# Mutating a minibinder against a DUF4440 domain-containing protein

The target was a DUF4440 domain-containing protein from Thermoactinomycetaceae.

Target sequence: MNEVFAYWYNTADLQKLLSLYEETAIHVTKEGETTVGLENIKKDLQLLLGLNGHMTSVNLSTVINGNIALLQAKFVLRDRSKENILVQGITSEVLRRQPDGSWKYMIDRPFSQIV

Starting binder sequence: SELSPKEEKKAIRKAKKDLRKILKKVEKEEKKAEKTGDEEEEAEALQDLKALVMKLPYGEKLMLQHEGGNNFEGFKKMLREFLKVLEEKEKALN

This is the structural model for those sequences.
């Protein structure tokens, strides 16, 4: 899932990025605030795309229980030269299996707390 | 879509060929990564290989339905499992 996000990020495809989220998905900001719905997610994705970087994402852990999955990944966003890290984090995401068998983000927390 | 059995079988054979080529590239990059041991280079190589899958007509759906492994072994497993599905589907058309 996060590899698909990185692919669409690196091609700057906002609509494809949005397609990865459920309509009522919850996004948790870096500051810990929760936001709901694609309108708010779109605003955050536009800001992230505005950094004009290159994203690498590696899934660290996946736990599946039926139609719900808990996903943890590491992402790194570098500038175009790849010399500088612009943003990085360890994500925690809840995914829900759709009727067609694909997974979508139900909850997206890109900056999780290390325990 | 309304593909004839012949057209569907041809599409399946092409998909198997494309996926086998990618699997060979995965194996080559895995051996290269074993020599370097650089985690960042390994992560970028794996992402580039996954991008090859994303370029296939069915690639995004495959990636979204199968949360493939986070390493070379898990990614190979995903590709091999899908190849088995395609082989079974082709047999059903005979």
């Amino acid at each position: 899932m996060n590899e698909v996000f990185a692919y669409w990020y690196n091609t700057a495809d906002l609509q494809k990025l949005l397609s990865l989220y459920e309509e009522t998905a919850i996004h948790v900001t870096k500051e810990g605030e929760t936001t709901v719905g694609l309108e708010n997610i779109k605003k955050d994705l536009q800001l992230l795309l505005g950094l004009n970087g290159h994203m690498t994402s590696v899934n660290l852990s996946t736990v599946i229980n039926g139609n719900i999955a808990l996903l943890q990944a590491k992402f790194v966003l570098r500038d175009r030269s790849k010399e500088n890290i612009l943003v990085q984090g360890i994500t925690s995401e809840v995914l829900r299996r759709q009727p067609d068998g694909s997974w979508k983000y139900m909850i997206d927390r890109p900056f999780s707390q290390i325990v | 879509s309304e593909l004839s059995p012949k057209e569907e079988k041809k599409a399946i054979r092409k998909a198997k060929k494309d996926l086998r080529k990618i699997l060979k590239k995965v194996e080559k990059e895995e051996k290269k990564a074993e020599k370097t041991g650089d985690e960042e280079e390994e992560a970028e190589a794996l992402q580039d290989l996954k991008a090859l899958v994303m370029k296939l007509p069915y690639g995004e759906k495959l990636m979204l339905q199968h949360e493939g492994g986070n390493n070379f072994e898990g990614f190979k497993k995903m590709l091999r499992e899908f190849l088995k599905v395609l082989e079974e589907k082709e047999k059903a058309l005979n």

All structures and effects on binding described here were predicted by computer, not measured.

## Mutant 1

Glu40→Asp/Glu44→Gly/Gln47→Lys/Met54→Glu, all in the binder's second helix, came out far behind the starting sequence in the prediction. No reliable binding geometry emerged. In the parent, Glu40 formed a salt bridge with target Arg78, Gln47 hydrogen-bonded to the backbone of target Met55 and Ser57, and Met54 lay against target Val4, Tyr7 and Trp8. A charge on that hydrophobic patch was plausibly costly, though the mutations' effects could not be separated.

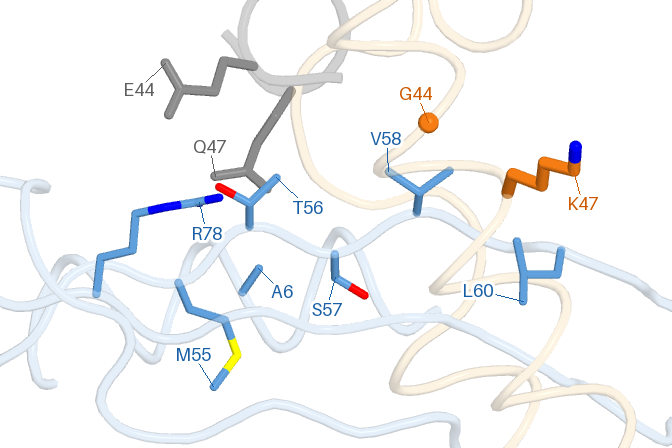
Gln47→Lys and Glu44→Gly, overlaid on the parent's pose near target Met55, Thr56 and Ser57, with old side chains gray, new ones orange and target residues blue. These views use one predicted model apiece and draw its polar contacts as dashes; the description keeps to bonds found in a majority of the models.

## Mutant 2

Glu40→Asp/Lys50→Asn/Lys55→Trp/Asn70→His also came out far behind in the prediction, with no dependable placement on the target. Lys50 had paired with target Glu3, loop residue Asn70 had hydrogen-bonded to the backbone of target Asn59, and Lys55 had only grazed target Tyr7. Disturbed polar contacts or tryptophan's bulk could have been responsible.

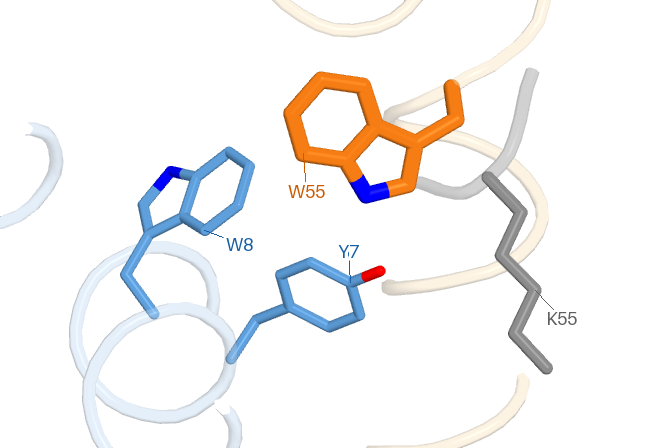
Lys55→Trp, overlaid on the parent's pose beside target Tyr7 and Trp8.

## Mutant 3

Glu67→Pro, in the loop after the binder's third helix, came out far ahead in the prediction. Glutamate had merely brushed target Trp103. Proline nestled against target Ile64, Ala69 and Trp103 and made a backbone hydrogen bond with target Met1, although binder Gln65 gave up its contacts with target Asp100, Gly101 and Ser102. A compact, nonpolar residue probably suited this hydrophobic site better than a carboxylate. The mutant became the parent sequence.

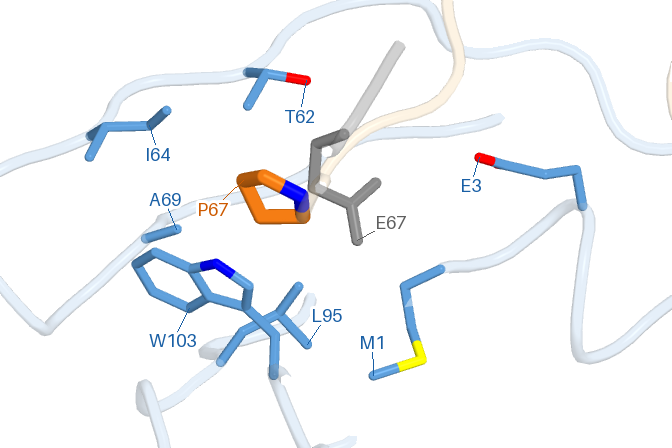
Glu67→Pro among target Met1, Ile64, Ala69 and Trp103.

## Mutant 4

The prediction put Arg80→Glu, in the binder's fourth helix, behind the parent. Neither residue made lasting contact with the target. A hydrogen bond between binder Glu44 and target Thr56 disappeared, but the contacts offered no direct explanation.

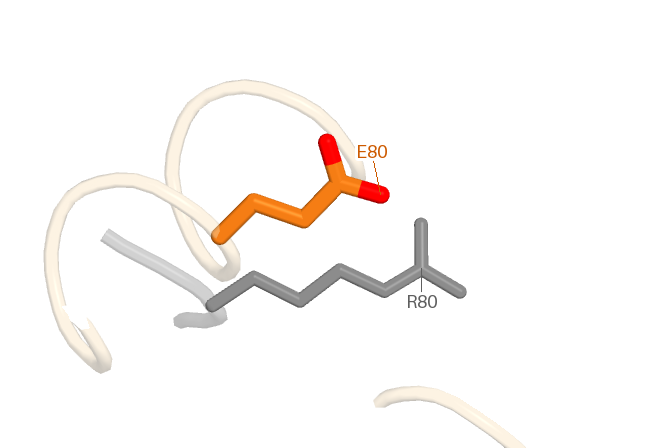
Arg80→Glu, with no target residue near enough to be drawn.

## Mutant 5

Glu44→Ile/Lys50→Pro/Leu64→Glu/Gly68→Val came out far behind in the prediction. Isoleucine could not reproduce Glu44's hydrogen bonds to target His54 and Thr56 or its salt bridge to target Lys82. Glu64 kept a backbone bond to target Trp103 but lost leucine's contacts with target Met1 and Val4. Val68 gained contacts with target Glu3 and Asn59, while binder Glu40 and Gln47 lost polar links. Proline may also have strained the second helix, so no single cause stood out.

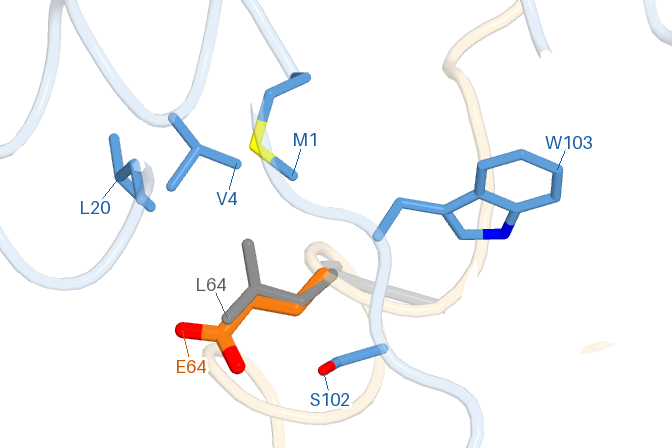
Leu64→Glu near target Met1, Val4 and Trp103.

## Mutant 6

Lys50→Val, in the second helix, came out ahead in the prediction. Both side chains rested against target Glu3, and in this parent the lysine made no salt bridge there. Binder Ala43 and Glu44 now settled against target Thr56, and Glu40 against target Arg78, while Gln47 let go of target Met55 and Thr56. The shorter side chain may have allowed the helix to seat more favorably. Val50 joined Pro67 in the parent sequence.

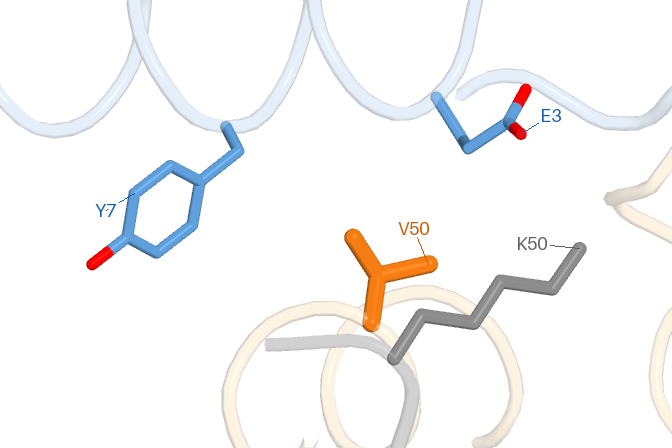
Lys50→Val beside target Glu3 and Tyr7.

## Mutant 7

With Leu64→Ser, in the third helix, the design came out about level in the prediction, and the parent was retained. Serine lost the contacts with target Met1 and Val4 but preserved the backbone hydrogen bond to target Trp103. Elsewhere, binder Pro67 gained contact with target Ile64, and binder Glu60 lost its hydrogen bond to target Trp8. Leucine's side chain appeared dispensable.

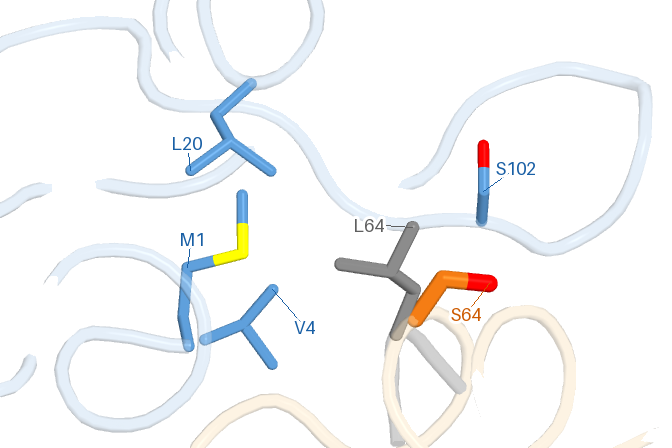
Leu64→Ser near target Met1, Val4 and Leu20.

## Mutant 8

Gly68→Asn finished roughly even with the parent in the prediction and was not kept. Glycine's backbone had hydrogen-bonded to target Asn59, whereas asparagine only skimmed target Asn59 and Thr62. The loop apparently did not depend on that bond.

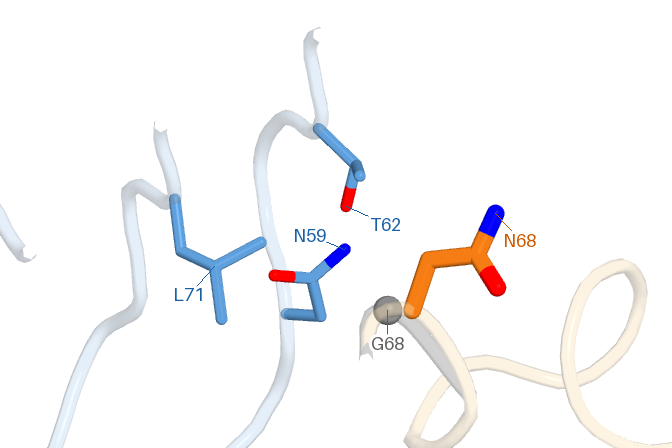
Gly68→Asn near target Asn59, Thr62 and Leu71.

## Mutant 9

Ala43→Gly/Glu44→Arg/Glu60→Asp/Pro67→Gly came out far behind in the prediction. Every mutated position loosened its hold. Gly43 lost close contact with target Thr56, and Arg44 lost the bonds to target His54 and Lys82. The shorter Asp60 no longer paired with target Lys16 and scarcely reached target Trp8. Gly67 gave up the bond to target Met1 and the fit against target Trp103. Any of these losses could have contributed.

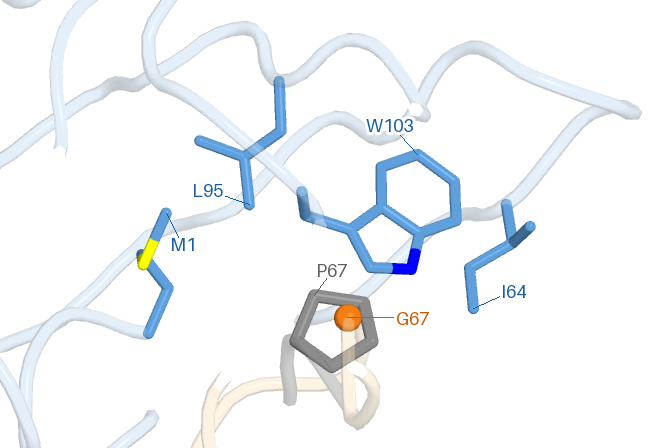
Pro67→Gly near target Met1, Ile64, Leu95 and Trp103.

## Mutant 10

For the loop mutation Asn70→Thr, the prediction was essentially a tie, and the parent stayed. Threonine retained the contact with target Glu3 and the backbone bond to target Asn59, and traded a hydrogen bond to the backbone of target Ser57 for one to target Glu3. Either small polar residue seemed adequate.

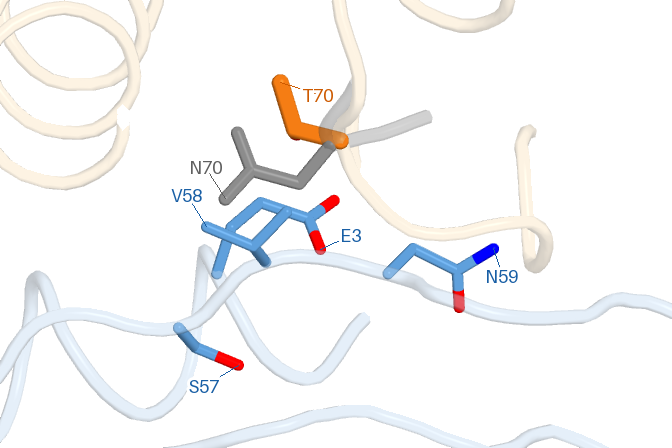
Asn70→Thr beside target Glu3, Ser57 and Asn59.

## Mutant 11

Met54→Tyr on its own came out far behind in the prediction. Tyrosine still lay against target Val4, Tyr7 and Trp8, and binder Val50 gained contact with target Tyr7. However, binder Glu60 lost its hold on target Trp8, and Gln47 its hydrogen bond to the backbone of target Glu3. The broad, rigid ring probably displaced neighbors that flexible methionine had accommodated.

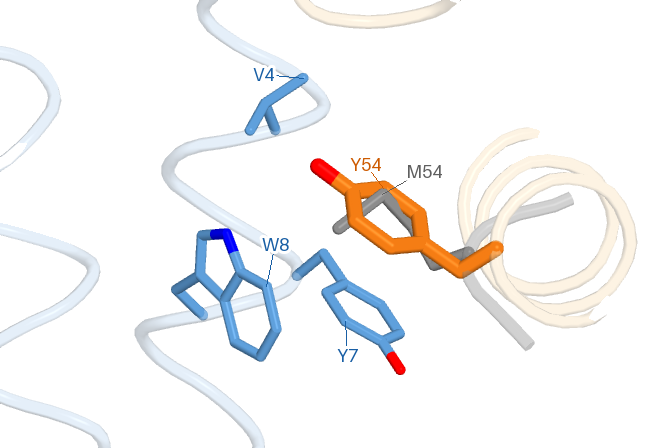
Met54→Tyr against target Val4, Tyr7 and Trp8.

## Mutant 12

Val50→Asp/Met54→Ile/Leu64→Tyr/His66→Leu left the design far behind in the prediction, without a credible bound arrangement. Aspartate put a negative charge where valine had met target Glu3, and branched isoleucine replaced the methionine on the hydrophobic patch. Tyrosine added bulk where leucine had met target Met1 and Val4, while His66 had been only marginally involved. Repulsion and poor fit were both plausible, but neither was isolated.

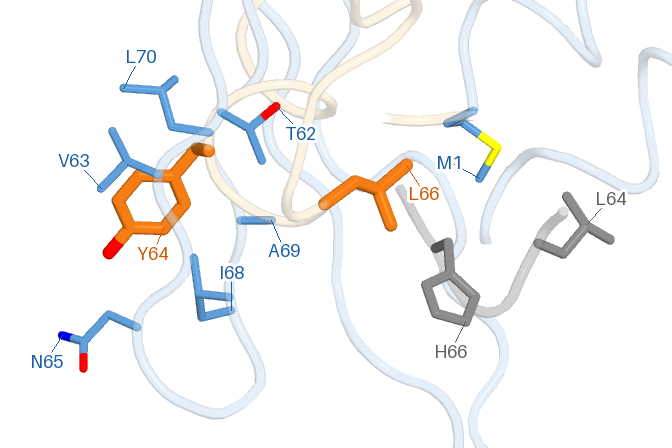
Leu64→Tyr and His66→Leu, overlaid on the parent's pose near target Met1, Thr62 and Ala69.

## Mutant 13

Ala11→Leu/Asp18→Lys/Leu64→Ser/Arg80→Glu came out ahead in the prediction. Binder positions 11 and 18, in the first helix, and position 80 stayed clear of the target, and Ser64 kept only the backbone bond to target Trp103. The loop's contacts shifted: Pro67 gained target Thr62 and Ile64, and Gly68 made a backbone hydrogen bond to target Thr62, while Asn70 left target Glu3 and Ser57. Since Leu64→Ser alone had been neutral and Arg80→Glu unfavorable, the gain presumably involved the first-helix mutations or the combination. All four were carried into the parent sequence.

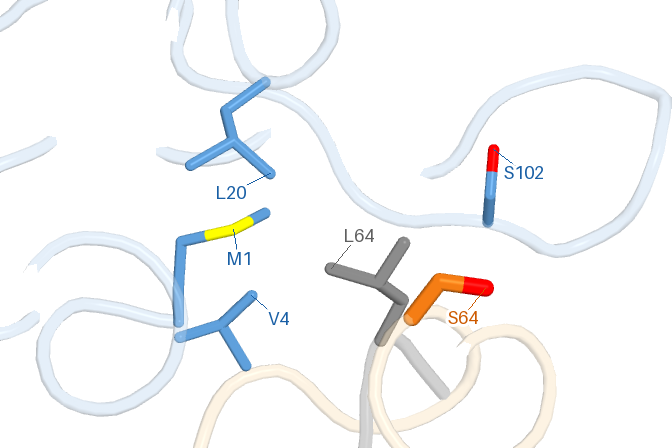
Leu64→Ser near target Met1, Val4 and Ser102.

## Mutant 14

Glu40→Asp came out on a par with the parent in the prediction and was not adopted. Aspartate preserved the salt bridge to target Arg78, though not glutamate's additional packing against it. Charge seemed to matter more than length, which suggested that this mutation alone had not caused the setbacks of mutants 1 and 2.

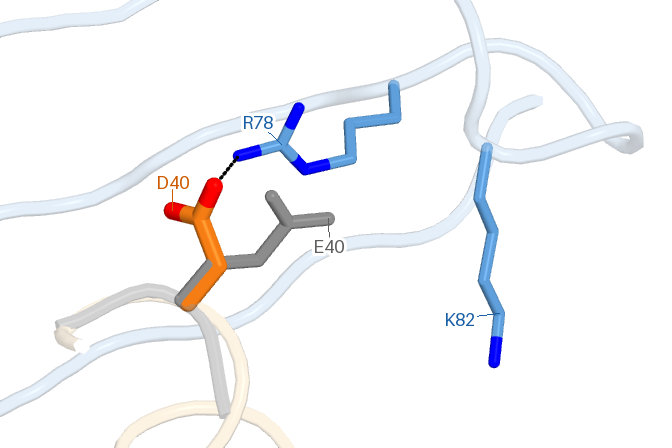
Glu40→Asp near target Arg78 and Lys82.

## Mutant 15

In the prediction, Glu40→Trp/Ala43→Thr/Ser64→Ile/Asn71→Lys fell far behind. Trp40 leaned against target Arg78 without a salt bridge, and Thr43 stayed against target Thr56. Ile64 added contacts with target Met1 and Ser102, and Lys71 with target Val58 and Asn59. Meanwhile, binder Met63 lost contact with target Glu3, and Asn70 a hydrogen bond to target Thr62. The new contacts evidently did not compensate, though no one mutation could be blamed.

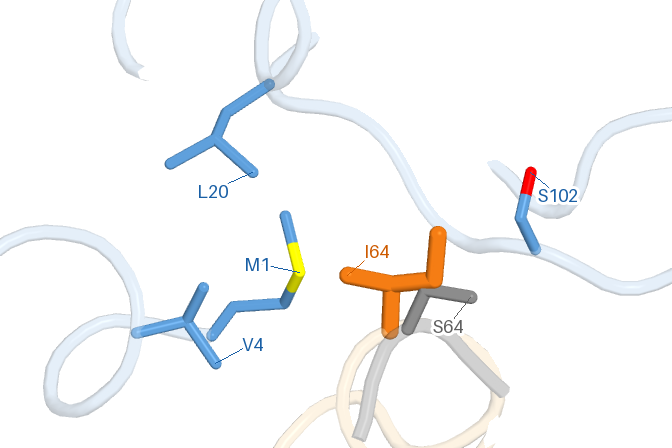
Ser64→Ile near target Met1, Val4 and Ser102.

## Mutant 16

Pro67→Val came out about level in the prediction, so proline stayed. Valine kept the backbone bond to target Met1 and the contacts with target Thr62, Ile64, Ala69 and Trp103, and also reached target Leu71 and Leu95. Among the changes elsewhere, binder Glu39 lost its salt bridge to target Lys74. The tie suggested that compact nonpolar bulk mattered more here than proline's ring.

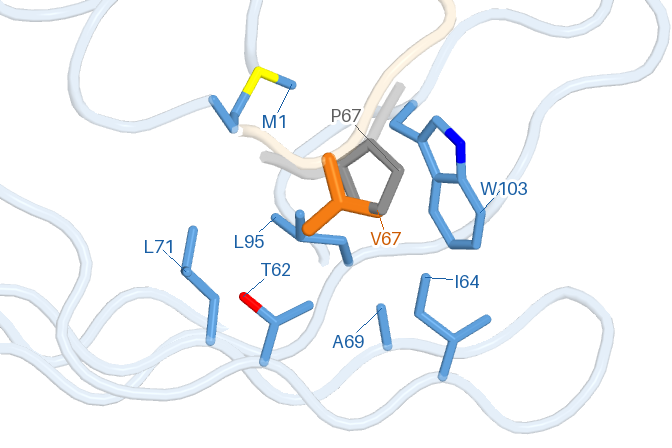
Pro67→Val among target Ile64, Ala69, Leu71, Leu95 and Trp103.

## The resulting design

Mutant 13 was the best overall and came out far ahead of the starting sequence in the prediction, with a confidently modelled interface. It carried Ala11→Leu/Asp18→Lys/Lys50→Val/Leu64→Ser/Pro67 in place of glutamate, together with Arg80→Glu.

Final binder sequence: SELSPKEEKKLIRKAKKKLRKILKKVEKEEKKAEKTGDEEEEAEALQDLVALVMKLPYGEKLMSQHPGGNNFEGFKKMLEEFLKVLEEKEKALN

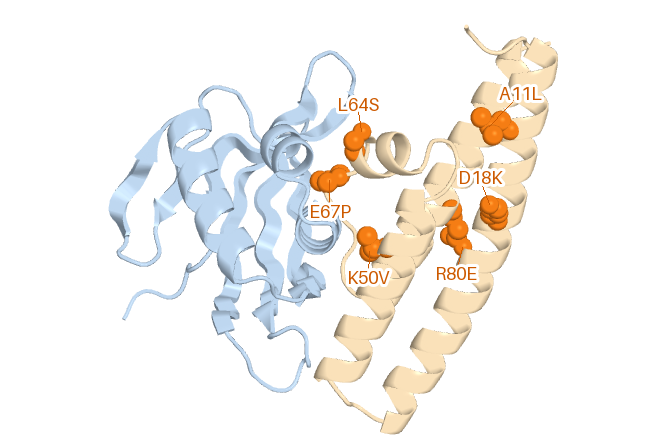
The final complex, with the target pale blue, the binder pale orange and side chains that differ from the start as orange spheres.

## What the target wanted from a binder

The predictions favored a compact nonpolar residue, proline or valine, at binder position 67, filling the site around target Ile64, Ala69 and Trp103. They also favored flexible methionine at 54 against target Val4, Tyr7 and Trp8, and valine over lysine at 50 beside target Glu3.

The favored designs paired binder acids with target bases: glutamate or aspartate at 40 with Arg78, and glutamates at 44 and 60 with Lys82 and Lys16, although the last two were never tested alone. Binder position 64, whose backbone bonded to target Trp103, accepted leucine or serine. In the loop, position 68 tolerated glycine or asparagine, and position 70 asparagine or threonine.

The predictions argued most clearly against glutamate at binder position 67 and tyrosine at 54. Removing the acidic partners, or putting glycine or proline into the second helix, also looked risky, though that evidence came only from combined mutations.